# Tuning a nanobody against a HicB-like antitoxin

The target is a HicB-like antitoxin domain-containing protein from Fastidiosibacteraceae: MRGDLMKYNINIQEDSNGEYLVTFPDVPEAVTTVEKLTELHTQAADALVSAFDFYIEDKKPIPIPQNIGVDYITLPVGLAAKVYLYNEWLASNLKKTDIASKIGIAPSNLDRLFNLRYRSKIEAIEQALGAFDKHLDIRVI

The starting binder is a 115-residue nanobody: QVQLQESGGGLVQAGGSLRLSCAVSGITLSTFSMYWYRQAPGKQRELVAIINGGGITRYADSAKGRFTISRDNTKNTVYLQMDNLKPEDTAVYYCNAAYLYTQYWGQGTQVTVSS

A model of the two together, with the target as the first chain:
């Protein structure tokens, strides 16, 4: 079953210090500890981004979740859109300069779209997806 | 005010070692993912290593087996131990702290590896 959102399964295990070890079955490189469960979503999302930064540096596809389990976190929508954009670019085998030229943006602006630490406008992400004949489909659930 | 201050760079012969330090103030070190980047003249900045908020480390292929990132939360300091240095490791090394979209950068420290 494919998920409708970028929901990454998590395993949560309390350690002897009363902190919570958070692991991600779909992204083994992403691990973090959380002191308070109220911080879970943001710290888990950051652990994913930090793991994804190396996928991007290594020019490897970022894992997309295949199944939704009992416990998961949802990537913020802007980050999820950028993950899809990166994977589409990687699958295309096109040079960044060709894409920047095709959609009429500066190369540095394209580099920012592939940097998960920069907040990009959703419209810019969709414009870039257009280079691959793709569009974002938005649903409220 | 958040500050990241790198130190420990310098000139070293090939095969040698250096330990870079990044002293951090104004943020809680264990909350942020800490990165080392480097930039050689005429090249783009490249990711070298990360230690995330949970203490998990990862390395670029060029650094694996030779470099070790670590942190000391009591000193609010991140380290990059660089062993078996090669001339191609010559670069300015930058410390970066990030949490989601929030980022802070150090000024960089020069590492020069002579053959």
């Amino acid at each position: 079953m494919r998920g409708d959102l970028m929901k990454y399964n998590i395993n949560i295990q309390e350690d002897s210090n009363g902190e919570y070890l958070v692991t991600f079955p779909d992204v083994p490189e992403a691990v973090t500890t959380v002191e308070k469960l109220t911080e879970l979503h943001t710290q888990a999302a950051d652990a994913l981004v930090s793991a994804f930064d190396f996928y991007i540096e290594d020019k490897k596809p970022i894992p997309i979740p295949q199944n939704i389990g009992v416990d998961y976190i949802t990537l913020p929508v802007g980050l999820a859109a950028k993950v899809y954009l990166y994977n589409e670019w990687l699958a295309s085998n096109l040079k960044k300069t060709d894409i920047a030229s095709k959609i009429g943006i500066a190369p540095s602006n394209l580099d920012r779209l592939f940097n998960l630490r920069y907040r990009s406008k959703i419209e810019a992400i969709e414009q870039a997806l257009g280079a691959f004949d793709k569009h974002l489909d938005i649903r409220v659930i | 005010q958040v500050q990241l201050q790198e130190s420990g760079g310098g000139l070293v012969q090939a095969g040698g070692s250096l330990r870079l330090s990044c002293a951090v103030s104004g943020i809680t070190l264990s909350t942020f993912s800490m990165y080392w980047y480097r930039q050689a003249p005429g090249k783009q900045r490249e990711l070298v290593a990360i230690i995330n908020g949970g203490g998990i480390t990862r390395y670029a292929d060029s650094a694996k087996g030779r470099f070790t990132i670590s942190r000391d939360n009591t000193k609010n300091t991140v380290y990059l131990q660089m062993d078996n240095l090669k001339p191609e490791d010559t670069a300015v090394y930058y410390c970066n702290a990030a949490y989601l979209y929030t980022q802070y950068w150090g000024q960089g420290t020069q590492v020069t590896v002579s053959s």

The target site centers on a helical stretch from Thr42 to Asp58, flanked by Glu29 to Thr33 and by a loop carrying Arg117. The nanobody meets it with all three binding loops (CDRs) and some framework. Numbering is sequential along each chain, with no antibody scheme.

All structures and effects on binding here come from computer prediction, not laboratory measurement. Each variant changes the nanobody and is compared with the reference, the best design so far.

## 1. What does I56L + Y59Q + Y101I do?

Prediction: computed binding goes down sharply. In the starting design, CDR2's Ile56 rests on target Val31, Tyr59 grazes target Phe54, and CDR3's Tyr101 lies against target Leu79, Arg117, Tyr118 and Arg119. Losing that broad ring could be costly, but the variant has no reliable modelled pose, so the cause stays open.

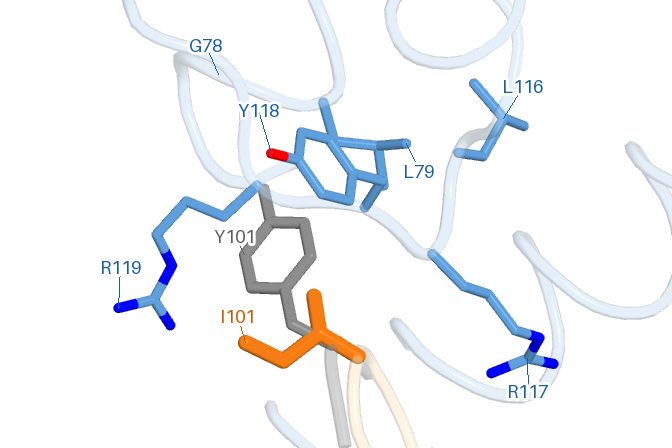
Y101I near target Leu79 and Arg117 to Arg119, with the old side chain gray, the new one orange and target residues blue. In every panel, a dashed line is a polar contact in that particular model; only those that persist from model to model count as bonds in the text.

## 2. How does I50G fare in CDR2?

Prediction: a gain in computed binding, making this the reference. The binder's Ile50 packs against target Ser50 and Phe54, whereas glycine only brushes Phe54. Binder Tyr35 now reaches both, hydrogen bonding to the serine and packing on the ring, though it stops packing on target Asp53. Removing a side chain apparently lets a neighbor fit better.

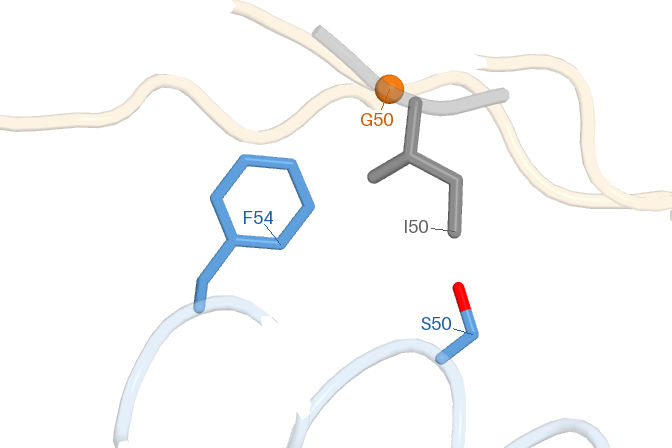
I50G beside target Ser50 and Phe54.

## 3. What follows from G50I + A98P + Y99R?

Prediction: a large loss in computed binding, with a shifted pose. The restored Ile50 contacts target Phe54, and binder Tyr35 loses that contact. In CDR3, Pro98 still meets target Arg117. Arg99 forms a salt bridge with target Asp46 but gives up tyrosine's packing on Thr42 and Gln43. The new charge pair does not rescue the combination, and no single change can be blamed.

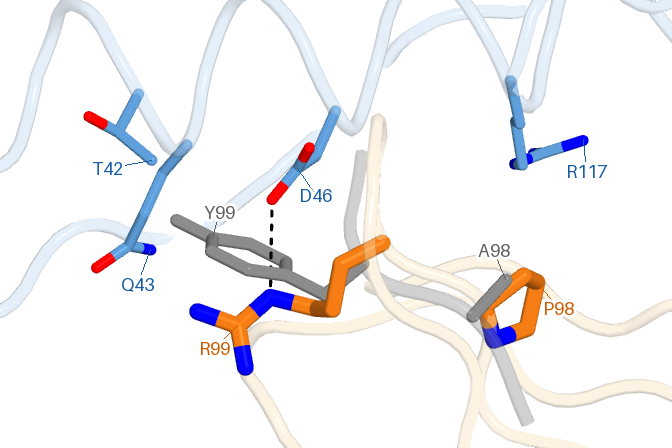
Y99R and A98P with target Thr42, Gln43, Asp46 and Arg117.

## 4. What happens with L100V in CDR3?

Prediction: computed binding is greatly reduced. The binder's Leu100 packs against target Thr42, Ala45 and Asp46, while its backbone hydrogen bonds to Asp46 and Arg117. Valine keeps the bonds but loses the packing. Shorter and branched next to the backbone, it probably cannot reach the helix.

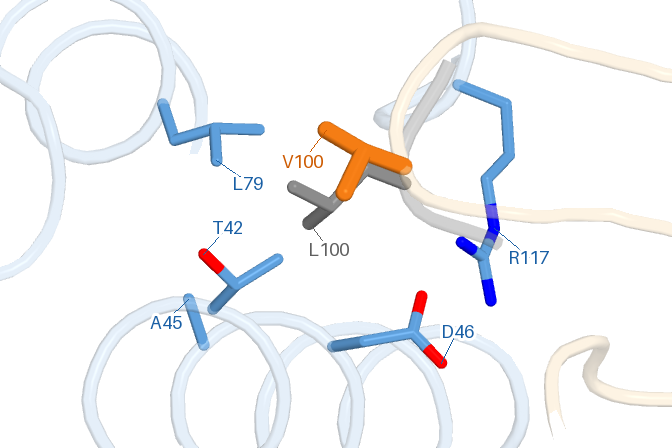
L100V among target Thr42, Ala45, Asp46 and Arg117.

## 5. What about A98P alone?

Prediction: strongly unfavorable for computed binding, with no dependable pose. In the reference, binder Ala98 sits against target Arg117. Proline restricts the backbone and lacks an amide hydrogen, so it may distort the base of CDR3. It could also account for much of variant 3's loss.

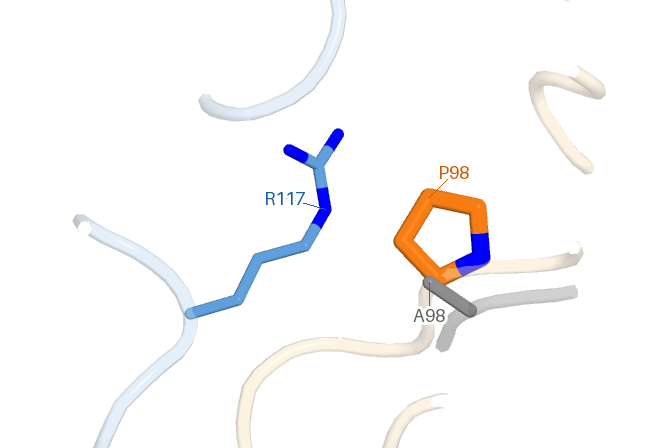
A98P next to target Arg117.

## 6. How does Y59K + Y99T compare?

Prediction: computed binding falls steeply. Binder position 59 stays at the fringe of the interface. Thr99 makes a backbone hydrogen bond to target Arg117 but loses tyrosine's packing on Thr42, Gln43 and Asp46. Next door, binder Leu100 slips from target Thr42 and Ala45 toward Val49. That disruption makes position 99 the likelier cause.

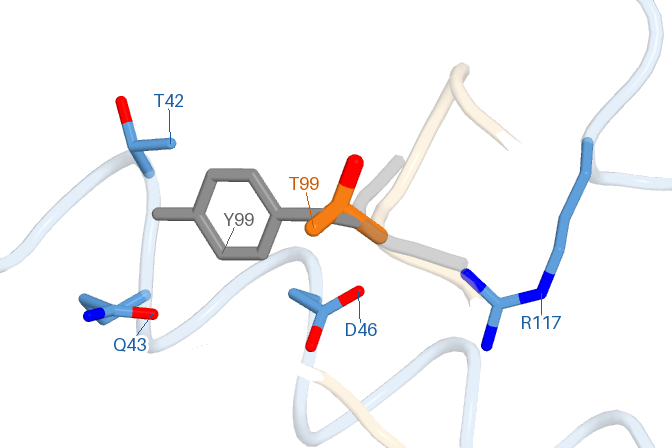
Y99T with target Thr42, Gln43, Asp46 and Arg117.

## 7. What does Y35F do in CDR1?

Prediction: computed binding is essentially unchanged, and the reference keeps Tyr35. Removing the hydroxyl eliminates hydrogen bonds to target Ser50, Asp53 and Arg117, while the ring packs on Ser50 and Phe54. The ring seems to matter more, perhaps because those polar partners can bond to water instead.

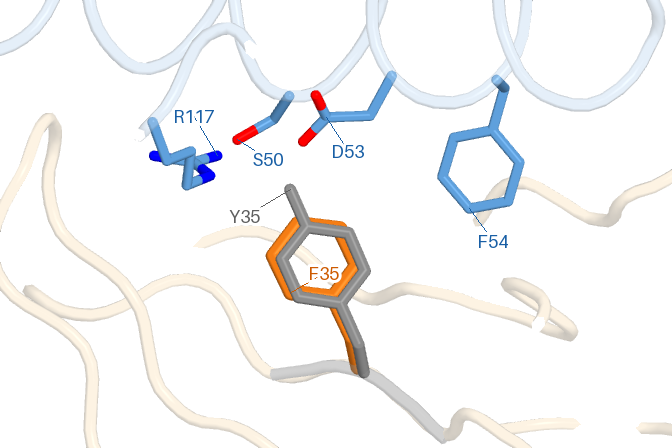
Y35F near target Ser50, Asp53, Phe54 and Arg117.

## 8. And Y35F + Y99E?

Prediction: a large drop in computed binding. Because Y35F alone is neutral, the comparison points to Y99E. Glutamate replaces the ring's packing with glancing contact at target Asp46 and Arg117, and binder Leu100 loses its packing on Thr42, Ala45 and Asp46. A negative charge beside that aspartate plausibly adds to the cost.

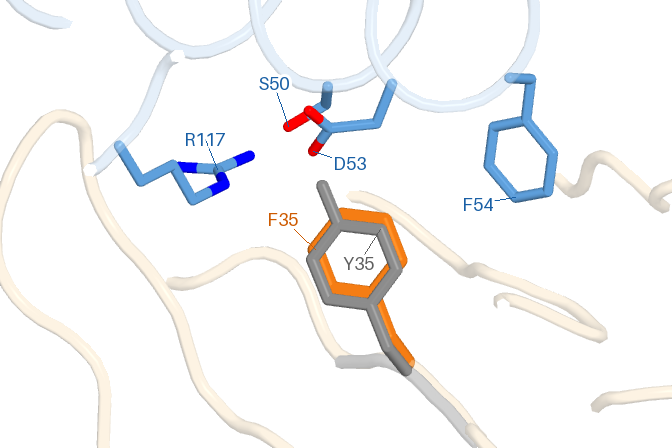
Y35F, one of this variant's changes, with target Ser50, Asp53, Phe54 and Arg117.

## 9. Where does N52I + Y59F + L100F lead?

Prediction: computed binding holds about level, so the reference stays. Binder Ile52 trades asparagine's hydrogen bond to the target Val31 backbone for packing on Ser50, and Phe59 remains peripheral. Phe100 keeps leucine's contacts and also reaches target Leu79. Position 100 appears to have room for a ring, although gains and losses could be cancelling.

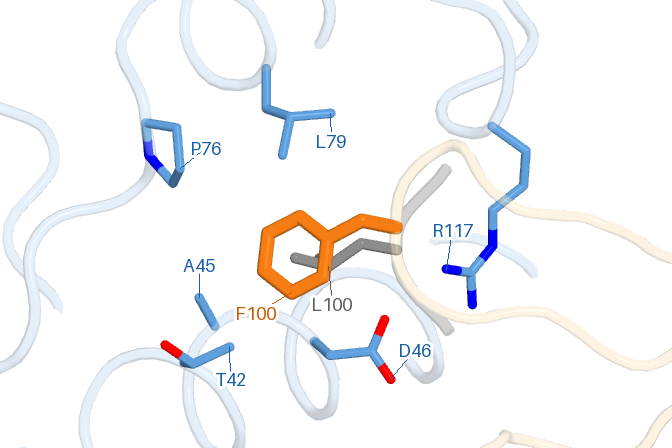
L100F among target Thr42, Ala45, Asp46, Leu79 and Arg117.

## 10. What comes of I56Q + Y99Q?

Prediction: computed binding is much reduced. Binder Gln56 keeps contact with target Val31 and adds packing and a hydrogen bond at Glu29. Gln99, however, only skims target Asp46 and Arg117, and binder Leu100 again loses Thr42 and Ala45. The pattern suggests that even an uncharged polar residue at 99 supports this loop poorly, though the changes are not separated.

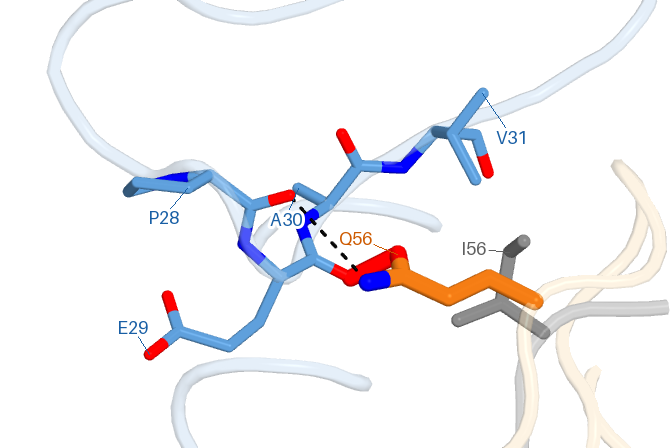
I56Q alongside target Pro28 to Val31.

## 11. How does Y99L + Y101F fare?

Prediction: computed binding is improved, and this becomes the reference. Binder Leu99 retains packing on target Thr42 and Asp46, while Phe101 keeps all of tyrosine's partners. The backbones of binder Thr31 and Gly54 gain hydrogen bonds to target Gln43 and Thr32, respectively. Trimming CDR3 while keeping it hydrophobic may let the other loops settle, but the credit belongs to the pair.

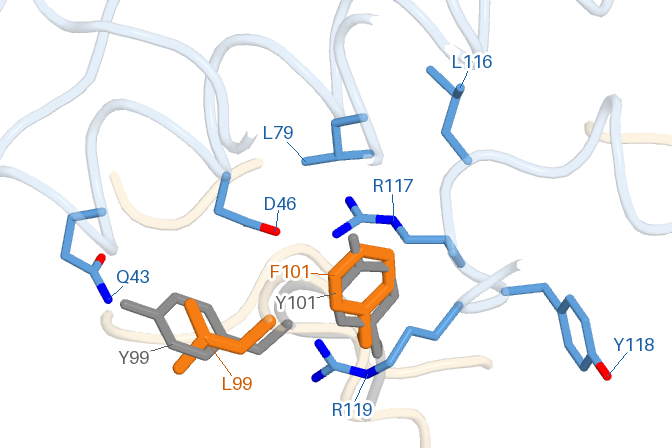
Y101F and Y99L with target Gln43, Asp46, Leu79 and Arg117 to Arg119.

## 12. What does G54A + T102D do?

Prediction: little difference in computed binding, and neither change is kept. In CDR2, Ala54 swaps glycine's backbone hydrogen bond to target Thr32 for packing on the same residue, possibly an even trade. CDR3 position 102 makes no lasting target contact before or after.

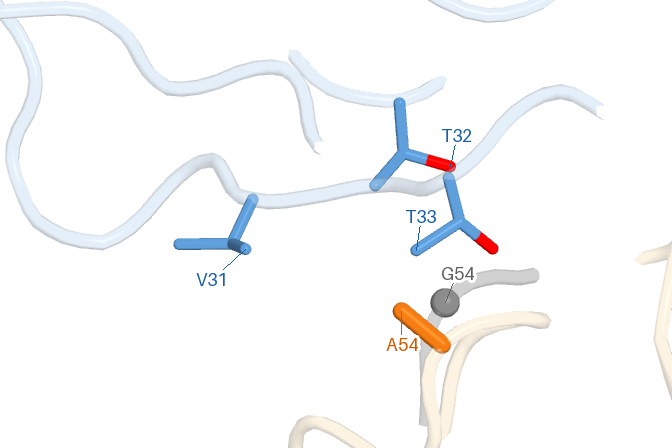
G54A beside target Val31, Thr32 and Thr33.

## 13. What happens with T31G + G53S + G54A?

Prediction: computed binding goes down. Gly31 in CDR1 loses a backbone hydrogen bond to target Gln43, Ser53 in CDR2 gains a hydrogen bond to it, and Ala54 again packs on target Thr32. Farther away, salt bridges from binder Arg58 to target Glu29 and binder Asp61 to target Lys60 disappear. The contacts do not single out a cause.

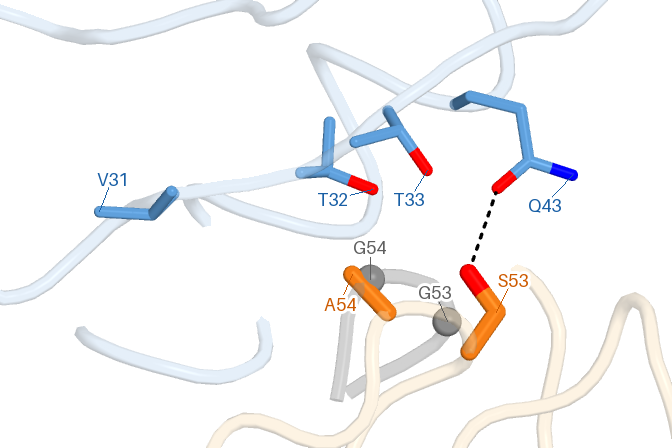
G54A and G53S near target Val31 to Thr33 and Gln43.

## 14. What about T102D alone?

Prediction: no appreciable change in computed binding, so Thr102 stays. Neither side chain holds a steady contact with the target, which likely explains the indifference. The salt bridge between binder Arg58 and target Glu29 disappears here too, suggesting that it contributes little.

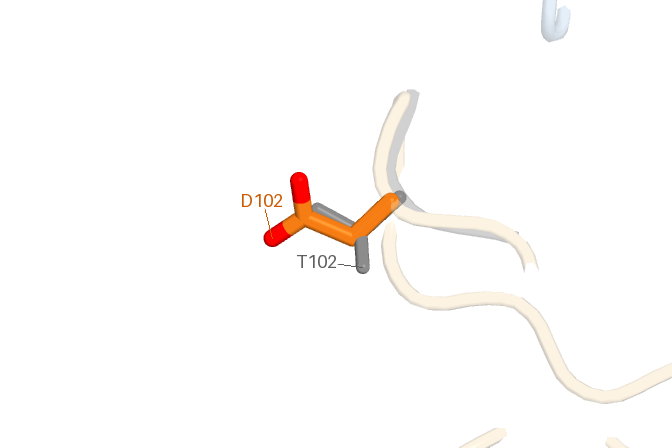
T102D, with no target residue close enough to draw.

## 15. How does T31G + S33G + G53S compare?

Prediction: computed binding goes up, giving a new reference. As in variant 13, binder Ser53 takes over hydrogen bonding to target Gln43 from position 31. Gly33 gives up serine's bond to target Asp46, and binder Tyr35 and Phe101 shed some contacts, so the contacts alone do not explain the gain. The difference from variant 13 lies in having glycine at both 33 and 54, which may help the loops fit.

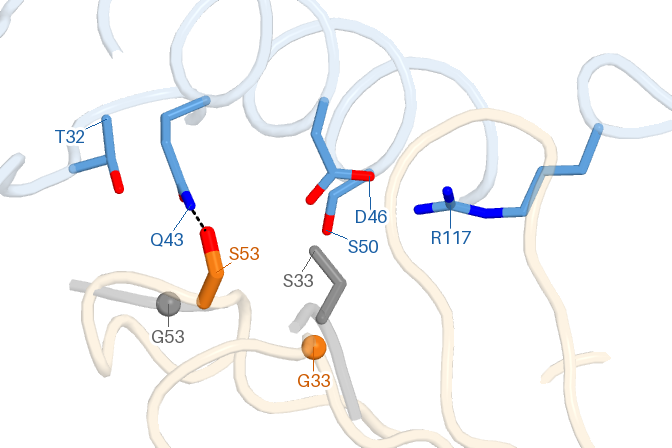
G53S and S33G with target Thr32, Gln43, Asp46, Ser50 and Arg117.

## 16. What follows from Y35S + Y59M?

Prediction: a severe loss in computed binding. Binder Tyr35 packs on target Ser50 and hydrogen bonds to it and Arg117, whereas serine makes no sustained contact. Met59 remains marginal. Given the neutral result with Y35F, losing the ring's bulk is the likelier explanation.

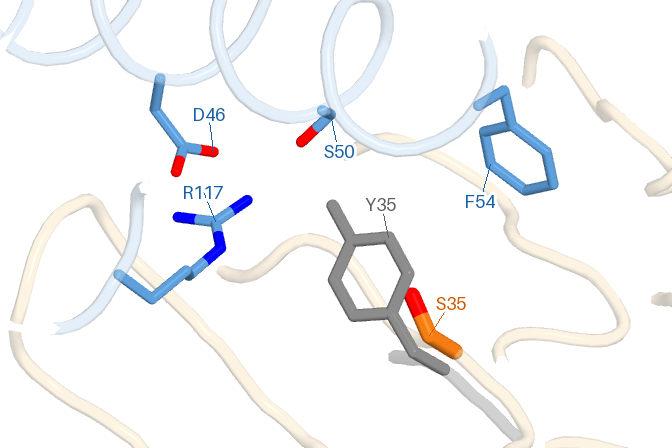
Y35S near target Asp46, Ser50, Phe54 and Arg117.

## 17. Where does S53I + L100I + F101I lead?

Prediction: computed binding drops heavily. Binder Ile53 touches target Gln43 but cannot make serine's hydrogen bond. Ile100 loses target Thr42 and Ala45, and Ile101 loses Arg119. Any of these could contribute, but Ile100 echoes valine: both branch next to the backbone and miss the same helix residues.

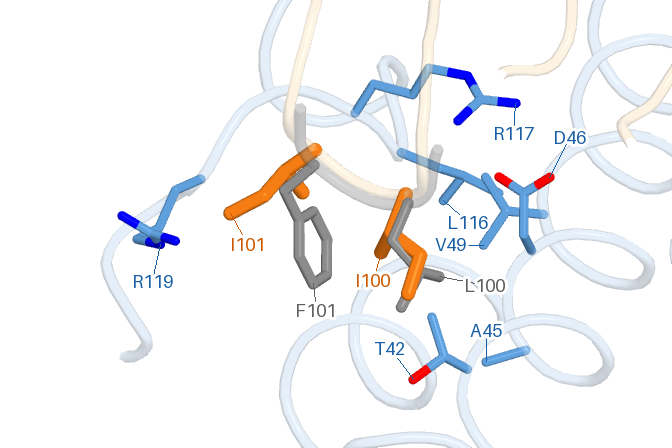
L100I and F101I with target Thr42, Ala45, Asp46, Arg117 and Arg119.

## What this target wants from a binder

The best design is variant 15, carrying T31G + S33G + I50G + G53S + Y99L + Y101F. Its predicted binding is far better than the starting design's, and its modelled interface is confident.

The final sequence is: QVQLQESGGGLVQAGGSLRLSCAVSGITLSGFGMYWYRQAPGKQRELVAGINSGGITRYADSAKGRFTISRDNTKNTVYLQMDNLKPEDTAVYYCNAALLFTQYWGQGTQVTVSS

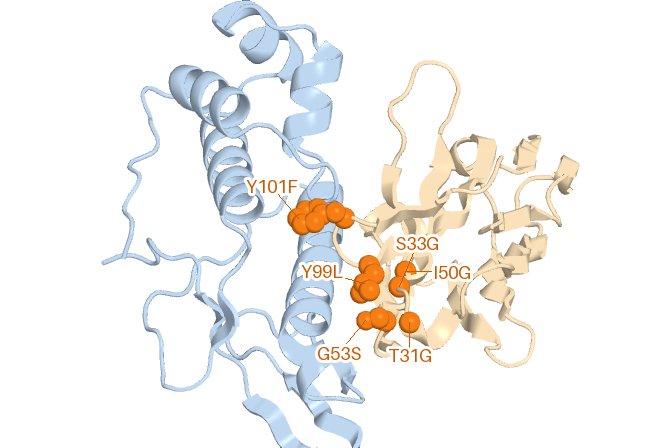
The final complex, with the target pale blue, the binder pale orange and side chains that differ from the start as orange spheres.

The predictions favor hydrophobic CDR3 residues against the target helix at Thr42, Ala45 and Asp46. Binder position 99 suits leucine or tyrosine. Position 100 suits leucine or possibly phenylalanine, with its backbone bonded to target Asp46 and Arg117. The best designs also keep an aromatic ring at 101 against target Arg117 and Arg119, though that position is never changed alone.

Near target Ser50 and Phe54, the predictions favor a ring at binder position 35, hydroxyl optional, and glycine at 50 to leave it room. Glycines at binder positions 31, 33 and 54 work as a group with Ser53, which bonds to target Gln43. Framework Leu47 packs on target Asp53, Phe54 and Glu57, but is untested.

The changes to avoid, by these predictions, are proline at binder position 98 and valine at 100. Charged or small polar residues at 99, glutamine there too, isoleucine at 100 or 101, and serine at 35 appear only in combinations with large predicted losses. Across these variants, preserving close packing is a better guide than adding hydrogen bonds or salt bridges.